Engineer: The target is a HIT domain-containing protein from Streptomyces: MLRDLRCAGADFCEEIAGAQESTFSLVYEGEPRSRVIWETNGFRLIADLSPLSVGHLLLLPVEHYLSFAQLIEERGVELAGVLESVGALYRATFGRLTVLEHGSSAAMKASACISHAHWHLMPVDGNQVNSLITADGLPRSALTDLKQLAPYGGTPYFLCGRPGKYYVYDGQRPMRSQYLRSIVGQVLGIPDPLFDYALVVRKELLRETVARTSGWRSILDGPR

The starting minibinder is: NIMEILDDIEEILEKILEKLEEIKFALRKQGDSNDEALNKVYNEYIKVLRAIKKVKELKKEVKQ

Folding the sequences together gives this model.
Amino acid sequence: MLRDLRCAGADFCEEIAGAQESTFSLVYEGEPRSRVIWETNGFRLIADLSPLSVGHLLLLPVEHYLSFAQLIEERGVELAGVLESVGALYRATFGRLTVLEHGSSAAMKASACISHAHWHLMPVDGNQVNSLITADGLPRSALTDLKQLAPYGGTPYFLCGRPGKYYVYDGQRPMRSQYLRSIVGQVLGIPDPLFDYALVVRKELLRETVARTSGWRSILDGPR
Amino acid sequence: NIMEILDDIEEILEKILEKLEEIKFALRKQGDSNDEALNKVYNEYIKVLRAIKKVKELKKEVKQ
């Protein structure tokens, strides 16, 4: 499903391009009709197809980038605005916000349709997530400004934080499949391996997430 | 009749879906080394979902 998970398919790129049939529509059988929460010129905010919790959203560029590190120079100003607006609503709706990314690089590129960059938005304690990743021994750097992510565009990385406080981890060392999902699963008390996106699809979580965010588009679009 | 045949096909596809679910669990239970196999099974699972949808669409056309 997600590109970062060894080319679970190129379905996301096709869904953004407007394909009439998608993995989402097949798995959810048309209810809800859409998982899109908000659209901007450069970004889409959608509910995760195989969520770990209520509030599990994905933020992703419309254009194809392998990671947010690759898009930050071109789209960083719009991204900052999106994060400010969405972050406020997210905290009001779900209590707290942690951002996660497994940044891809050209070396991880799938054959035909390559990995498409996306951030996970999760209502979990980011300090717990960072502590677990650090305990696994991955080198990290603190980012005081997201522009500092740009140099990571050529290598794999993990990102964890919240607006204004991010850590980026060297992702070149092999980690278990779906590493970040496994970490969030630990924080949420999900037994291993039930964090696996393909093994358990908790459809009710997506449906609740879409229901609780149904008013967001009106607020986020605001007066023109 | 045609509707009965389509119903039988749908039932067979649903059983295949159930077996693919069993395989996904078995592969993951064996550990992370089966990621490639699990992804392939997941892709086949999605294909079966698509086939079920097409059978349901054809049943609607036959009813008309």

Analyst: All structures and binding effects here are computed, not measured.

Engineer: What does F25L+R28M+I46G+K53Y do?

Analyst: Binder F25 and R28 touch target L199, with R28 also reaching P193 and D196. Binder I46 meets target T23, and K53 pairs with target E21. Predicted affinity is far lower, with no reliable pose. Glycine may loosen the second helix just as two salt bridges are removed.

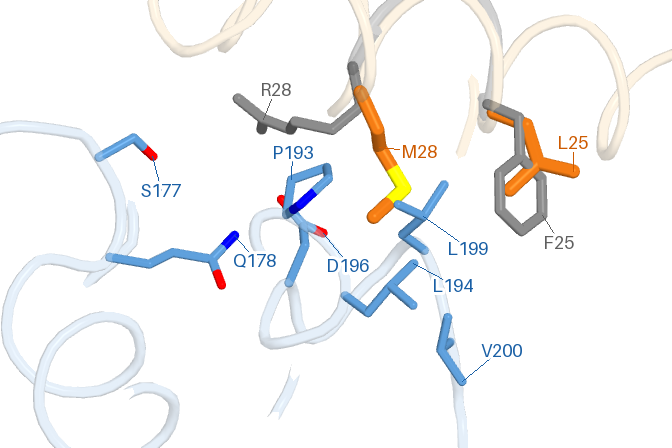
R28M+F25L on the earlier pose near target P193, D196 and L199, with old side chains gray, new ones orange and target residues blue. These views use one predicted model apiece and draw its polar contacts as dashes; only those that persist from model to model count as bonds in the text.

Engineer: And K24W+F25Y+D35K+I46R?

Analyst: The old residues contact target A198, L199, S177 and T23, respectively. The predicted effect is strongly negative, and placement is uncertain. Arginine may suit the T23 contact poorly, but no change is isolated.

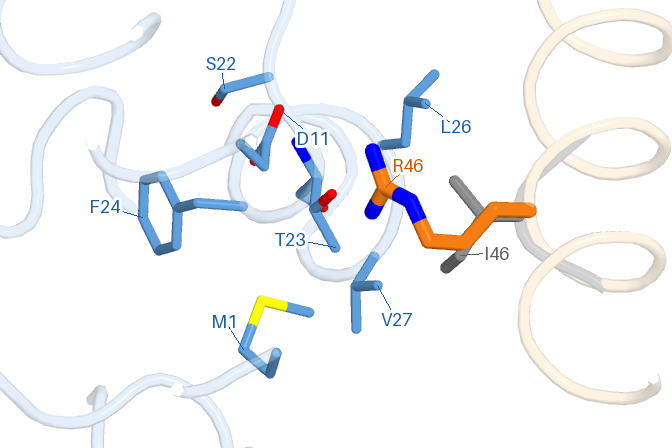
I46R on the earlier pose, near target T23 and L26.

Engineer: How about R28F+R50H?

Analyst: These arginines form salt bridges with target D196 and E21. The mutant is predicted to diminish binding sharply. No clear pose emerges, perhaps because both charge pairs go without compensation.

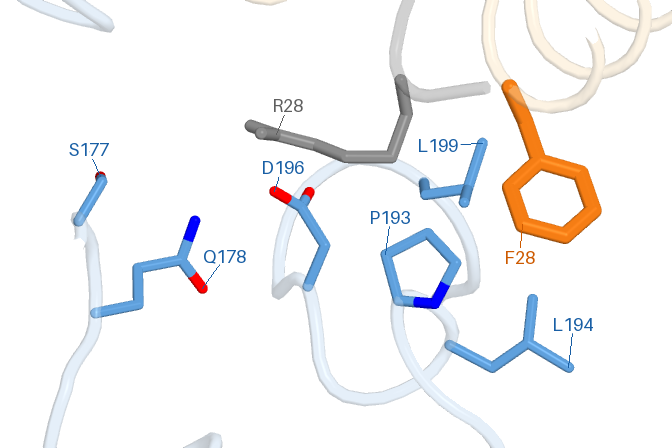
R28F beside target P193, D196 and L199.

Engineer: What about N39R+I52R?

Analyst: Both sit on the binder's second helix, where N39 hydrogen-bonds to target Y197 and I52 has no lasting contact. Predicted affinity is higher, so this becomes the baseline. R39 only grazes Y197, while R52 gains a salt bridge with target E29, plausibly the useful addition.

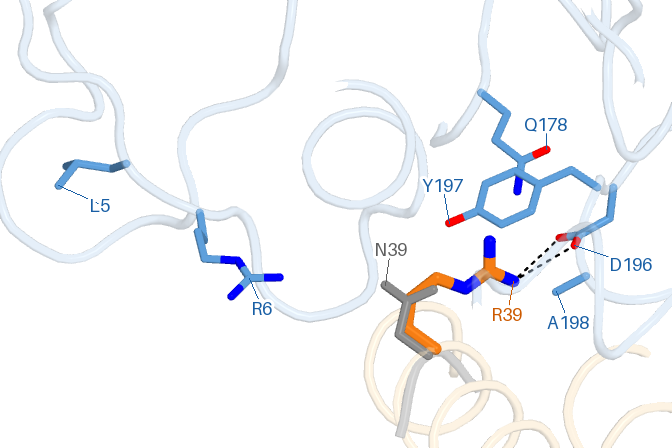
N39R near target Y197 and A198.

Engineer: From there, R28Y+D32N+Y42F+L49E?

Analyst: Binder R28 and D32 pair with target D196 and R176. Binder Y42 rests against target Y197 and A198, and binder L49 against L26 and V27. The modelled interaction gets much weaker, without a settled pose. A charge facing those two hydrophobic side chains is probably costly.

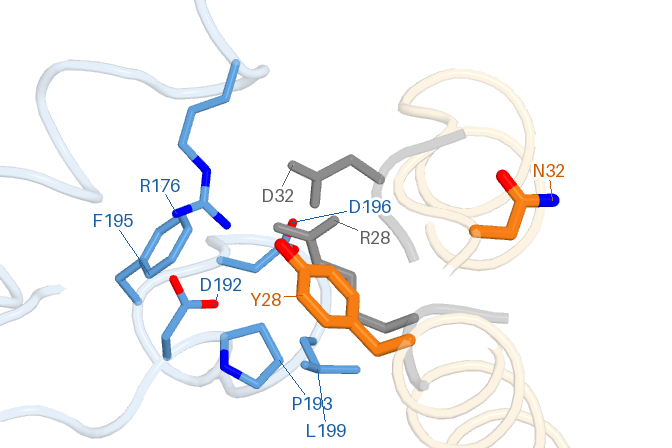
R28Y+D32N near target R176 and D196.

Engineer: And D32A+L49N+R50K?

Analyst: Binder D32 pairs with target R176, binder L49 covers target L26 and V27, and R50 contacts target E21 and L26. This is predicted to be highly deleterious. There is no dependable pose, but losing a salt bridge and hydrophobic cover together could explain it.

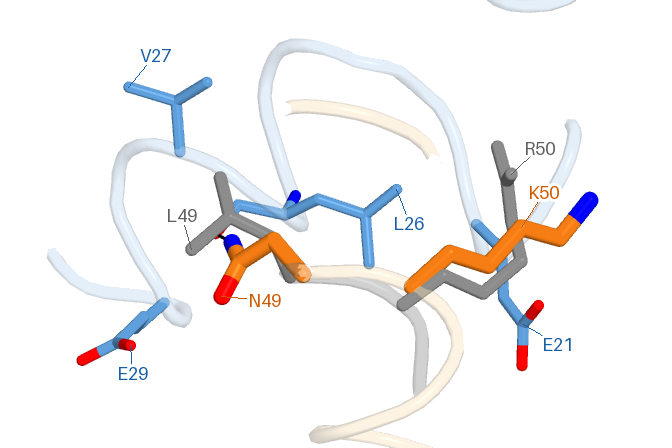
R50K+L49N near target E21, L26 and V27.

Engineer: What does K24W+D32E+R39K+K56R give?

Analyst: Binder K24 hydrogen-bonds to target A198's backbone, D32 pairs with target R176, and R39 and K56 brush target Y197 and E29. Predicted affinity is much lower, and the pose is unresolved. Three changes preserve charge, so bulky tryptophan is a suspect, though unproven.

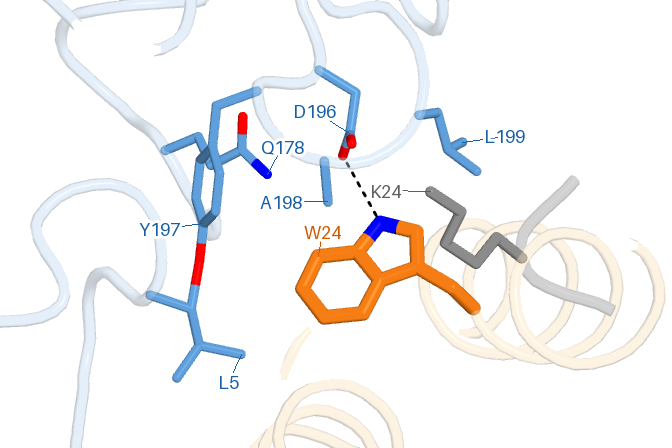
K24W beside target D196, A198 and L199.

Engineer: How about D7Q+K24Y+R28W?

Analyst: On the binder's first helix, D7 has no regular partner, K24 bonds to target A198, and R28 contacts target P193, D196 and L199. The mutant is predicted to be roughly neutral, so the baseline stays. Q7 remains free. Both rings hydrogen-bond to D196 and lie along its loop, but the binder shifts and its D32 loses the salt bridge with target R176. Gains and losses may cancel.

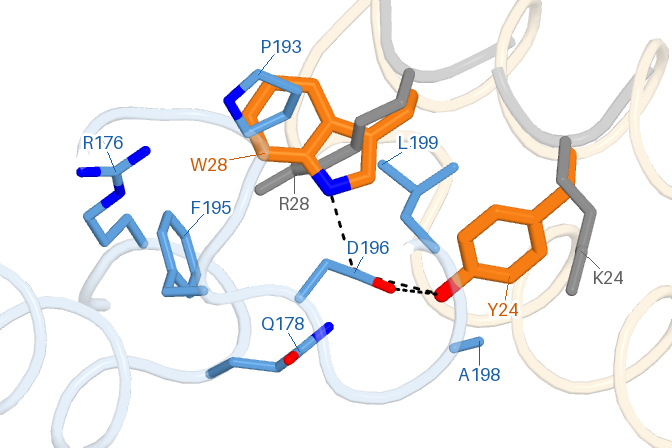
R28W+K24Y near target P193, D196 and L199.

Engineer: And E21R+K24Y+F25L+K54R?

Analyst: The binder's own E21 skims target L199, K24 bonds to target A198, F25 leans on L199, and K54 has no steady partner. This is predicted to boost binding and becomes the baseline. Binder R21 packs against L199 and bonds to its backbone, while L25 hardly reaches it. Y24 hydrogen-bonds to target D196 and covers A198 and L199. R54 pairs with target E21, and R28 adds a salt bridge to target D192, though D32 loses its bridge to target R176. Better charge matching probably contributes.

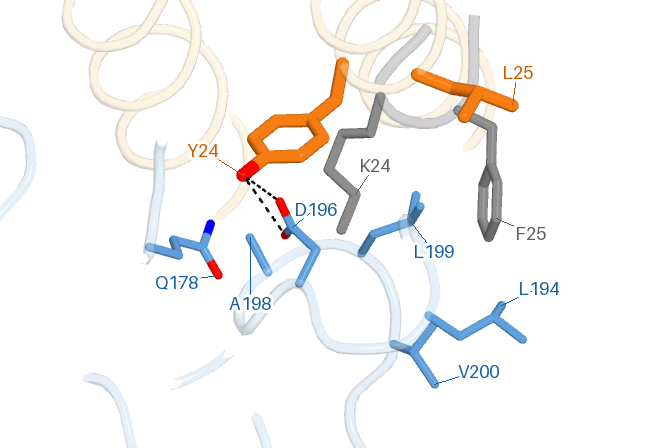
K24Y+F25L near target D196, A198 and L199.

Engineer: What about L25Y+Y42W+R50K+K53I?

Analyst: Binder L25 grazes target L199, Y42 touches target Y197 and A198, and R50 and K53 both contact target E21 and L26. The predicted effect is negative. Y25 packs against L199, W42 adds target V27, and K50 keeps its contacts. However, I53 cannot pair with E21, and binder K56 loses a salt bridge to target E29, which may outweigh the extra packing.

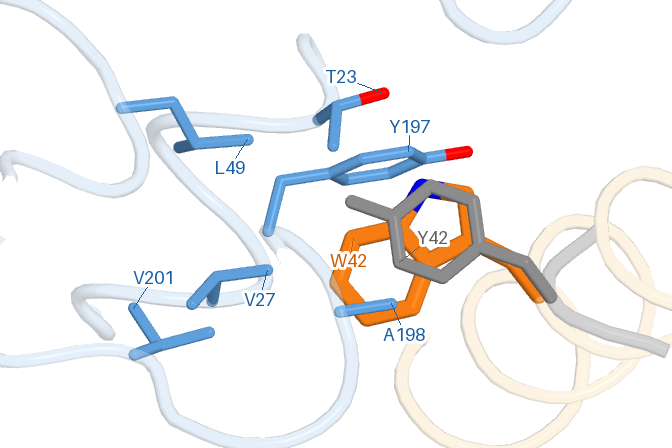
Y42W among target V27, Y197 and A198.

Engineer: And R21M+R54N+K56H?

Analyst: Binder R21 bonds to target L199's backbone, while R54 and K56 pair with target E21 and E29. The modelled interaction gets weaker. M21 only brushes target A198 and L199, and N54 and H56 find no stable partners, suggesting that the long, positive side chains are useful.

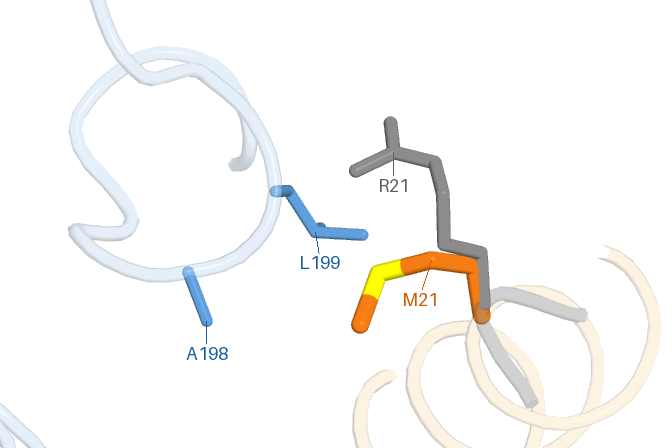
R21M beside target A198 and L199.

Engineer: How does R21S+L25Y+L49F+R50T fare?

Analyst: Binder R21 and, faintly, L25 touch target L199. Binder L49 covers target L26 and V27, and R50 pairs with target E21. Predicted affinity is far lower, with no trustworthy pose. Serine and threonine are probably too short to replace the arginines, and phenylalanine may fit poorly.

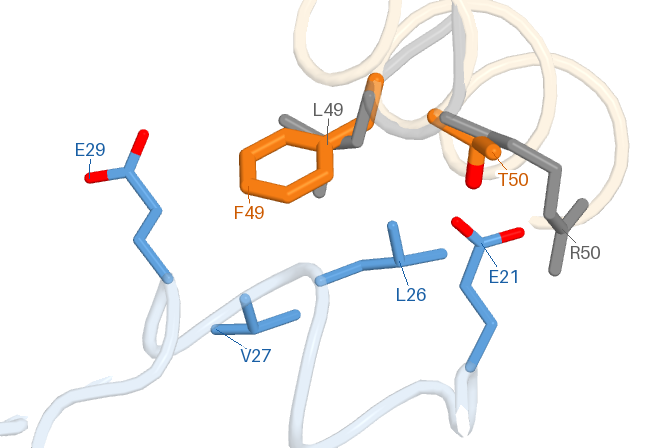
L49F+R50T on the earlier pose, near target E21, L26 and V27.

Engineer: And R28F+E36D+I46P+K56L?

Analyst: Binder R28 pairs with target D192 and D196, and K56 with target E29. E36 skims target A110, and I46 meets target T23. The mutant is predicted to diminish binding greatly and has no convincing placement. Proline likely disrupts the second helix, compounding the loss of salt bridges.

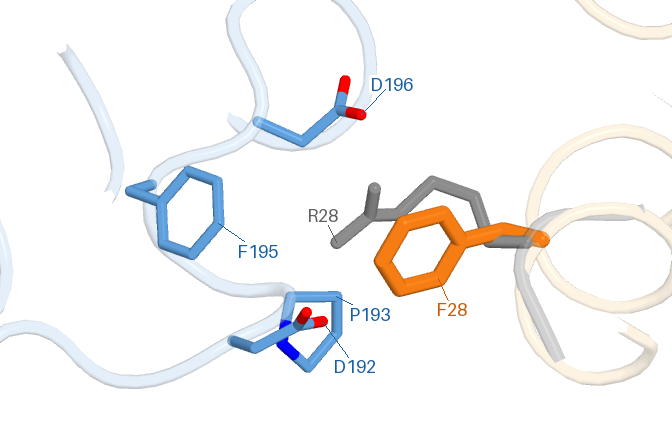
R28F on the earlier pose, near target D192, P193 and D196.

Engineer: What about R28W+E36D+Y45K?

Analyst: Binder R28 has those same salt bridges and touches target P193, E36 skims target A110, and Y45 has no persistent contact. This is predicted to be beneficial and becomes the baseline. W28 spreads across target D192, P193, F195 and D196, hydrogen-bonding to D196. D36 is free, and K45 grazes target A198 and V201. Unlike phenylalanine, tryptophan offers a hydrogen-bond donor as well as a ring. That may explain the gain, although W28 also appears in the neutral mutant.

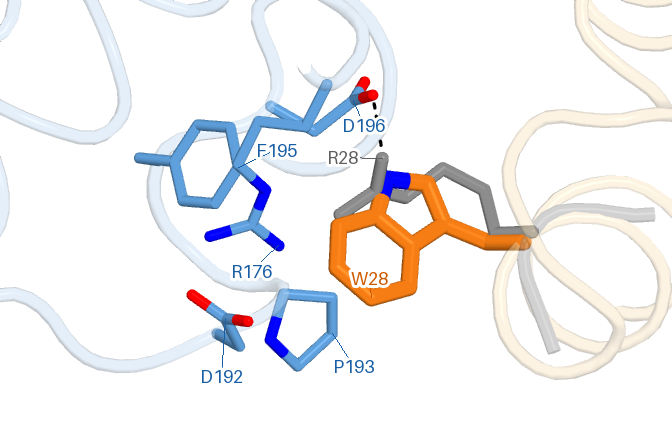
R28W against target D192, P193, F195 and D196.

Engineer: And D32E+R39L+L49Q?

Analyst: In the binder's loop, D32 touches target R176 and bonds to S177's backbone. Binder R39 has no steady partner, and binder L49 covers target L26 and V27. Predicted affinity is lower. The pose shifts: E32 makes a backbone hydrogen bond with S177, L39 brushes target Y197, and Q49 retains only L26. Binder W28 and S33 gain contacts around S177, but D35 loses its bond to it, and R52 parts from target E29. Those losses likely dominate.

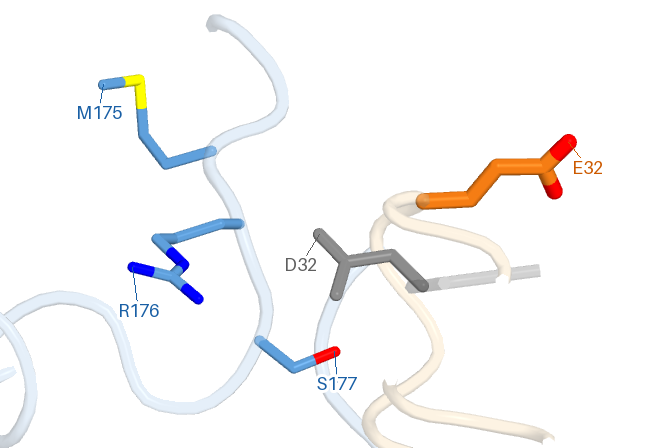
D32E near target M175, R176 and S177.

Engineer: Which design comes out best?

Analyst: The one carrying E21R+K24Y+F25L+R28W+E36D+N39R+Y45K+I52R+K54R, with a confidently modelled interface and far higher predicted affinity than the start: NIMEILDDIEEILEKILEKLREIYLALWKQGDSNDDALRKVYNEKIKVLRARKRVKELKKEVKQ

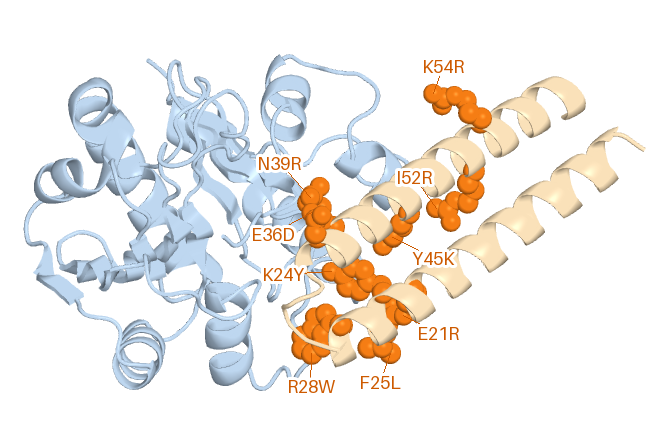
The final complex, with the target pale blue, the binder pale orange and changed side chains as orange spheres.

Engineer: So what does this target want from a binder?

Analyst: Against the target loop from D192 to L199, the predictions favor side chains that both pack and donate hydrogen bonds: binder R21, Y24 and W28, supported by packing from L25 and Y42. They favor aliphatic binder I46 and L49 against target T23, L26 and V27. Positive binder residues at 50, 53 and 54 match target E21, and those at 52 and 56 match target E29. The binder's short, acidic D32 and D35 engage target R176 and S177.

The predictions disfavor glycine, proline or arginine at binder position 46, polar residues at 49, and stripping the positive charges that face the glutamates. Every mutant combines changes, so each single-position preference remains an inference.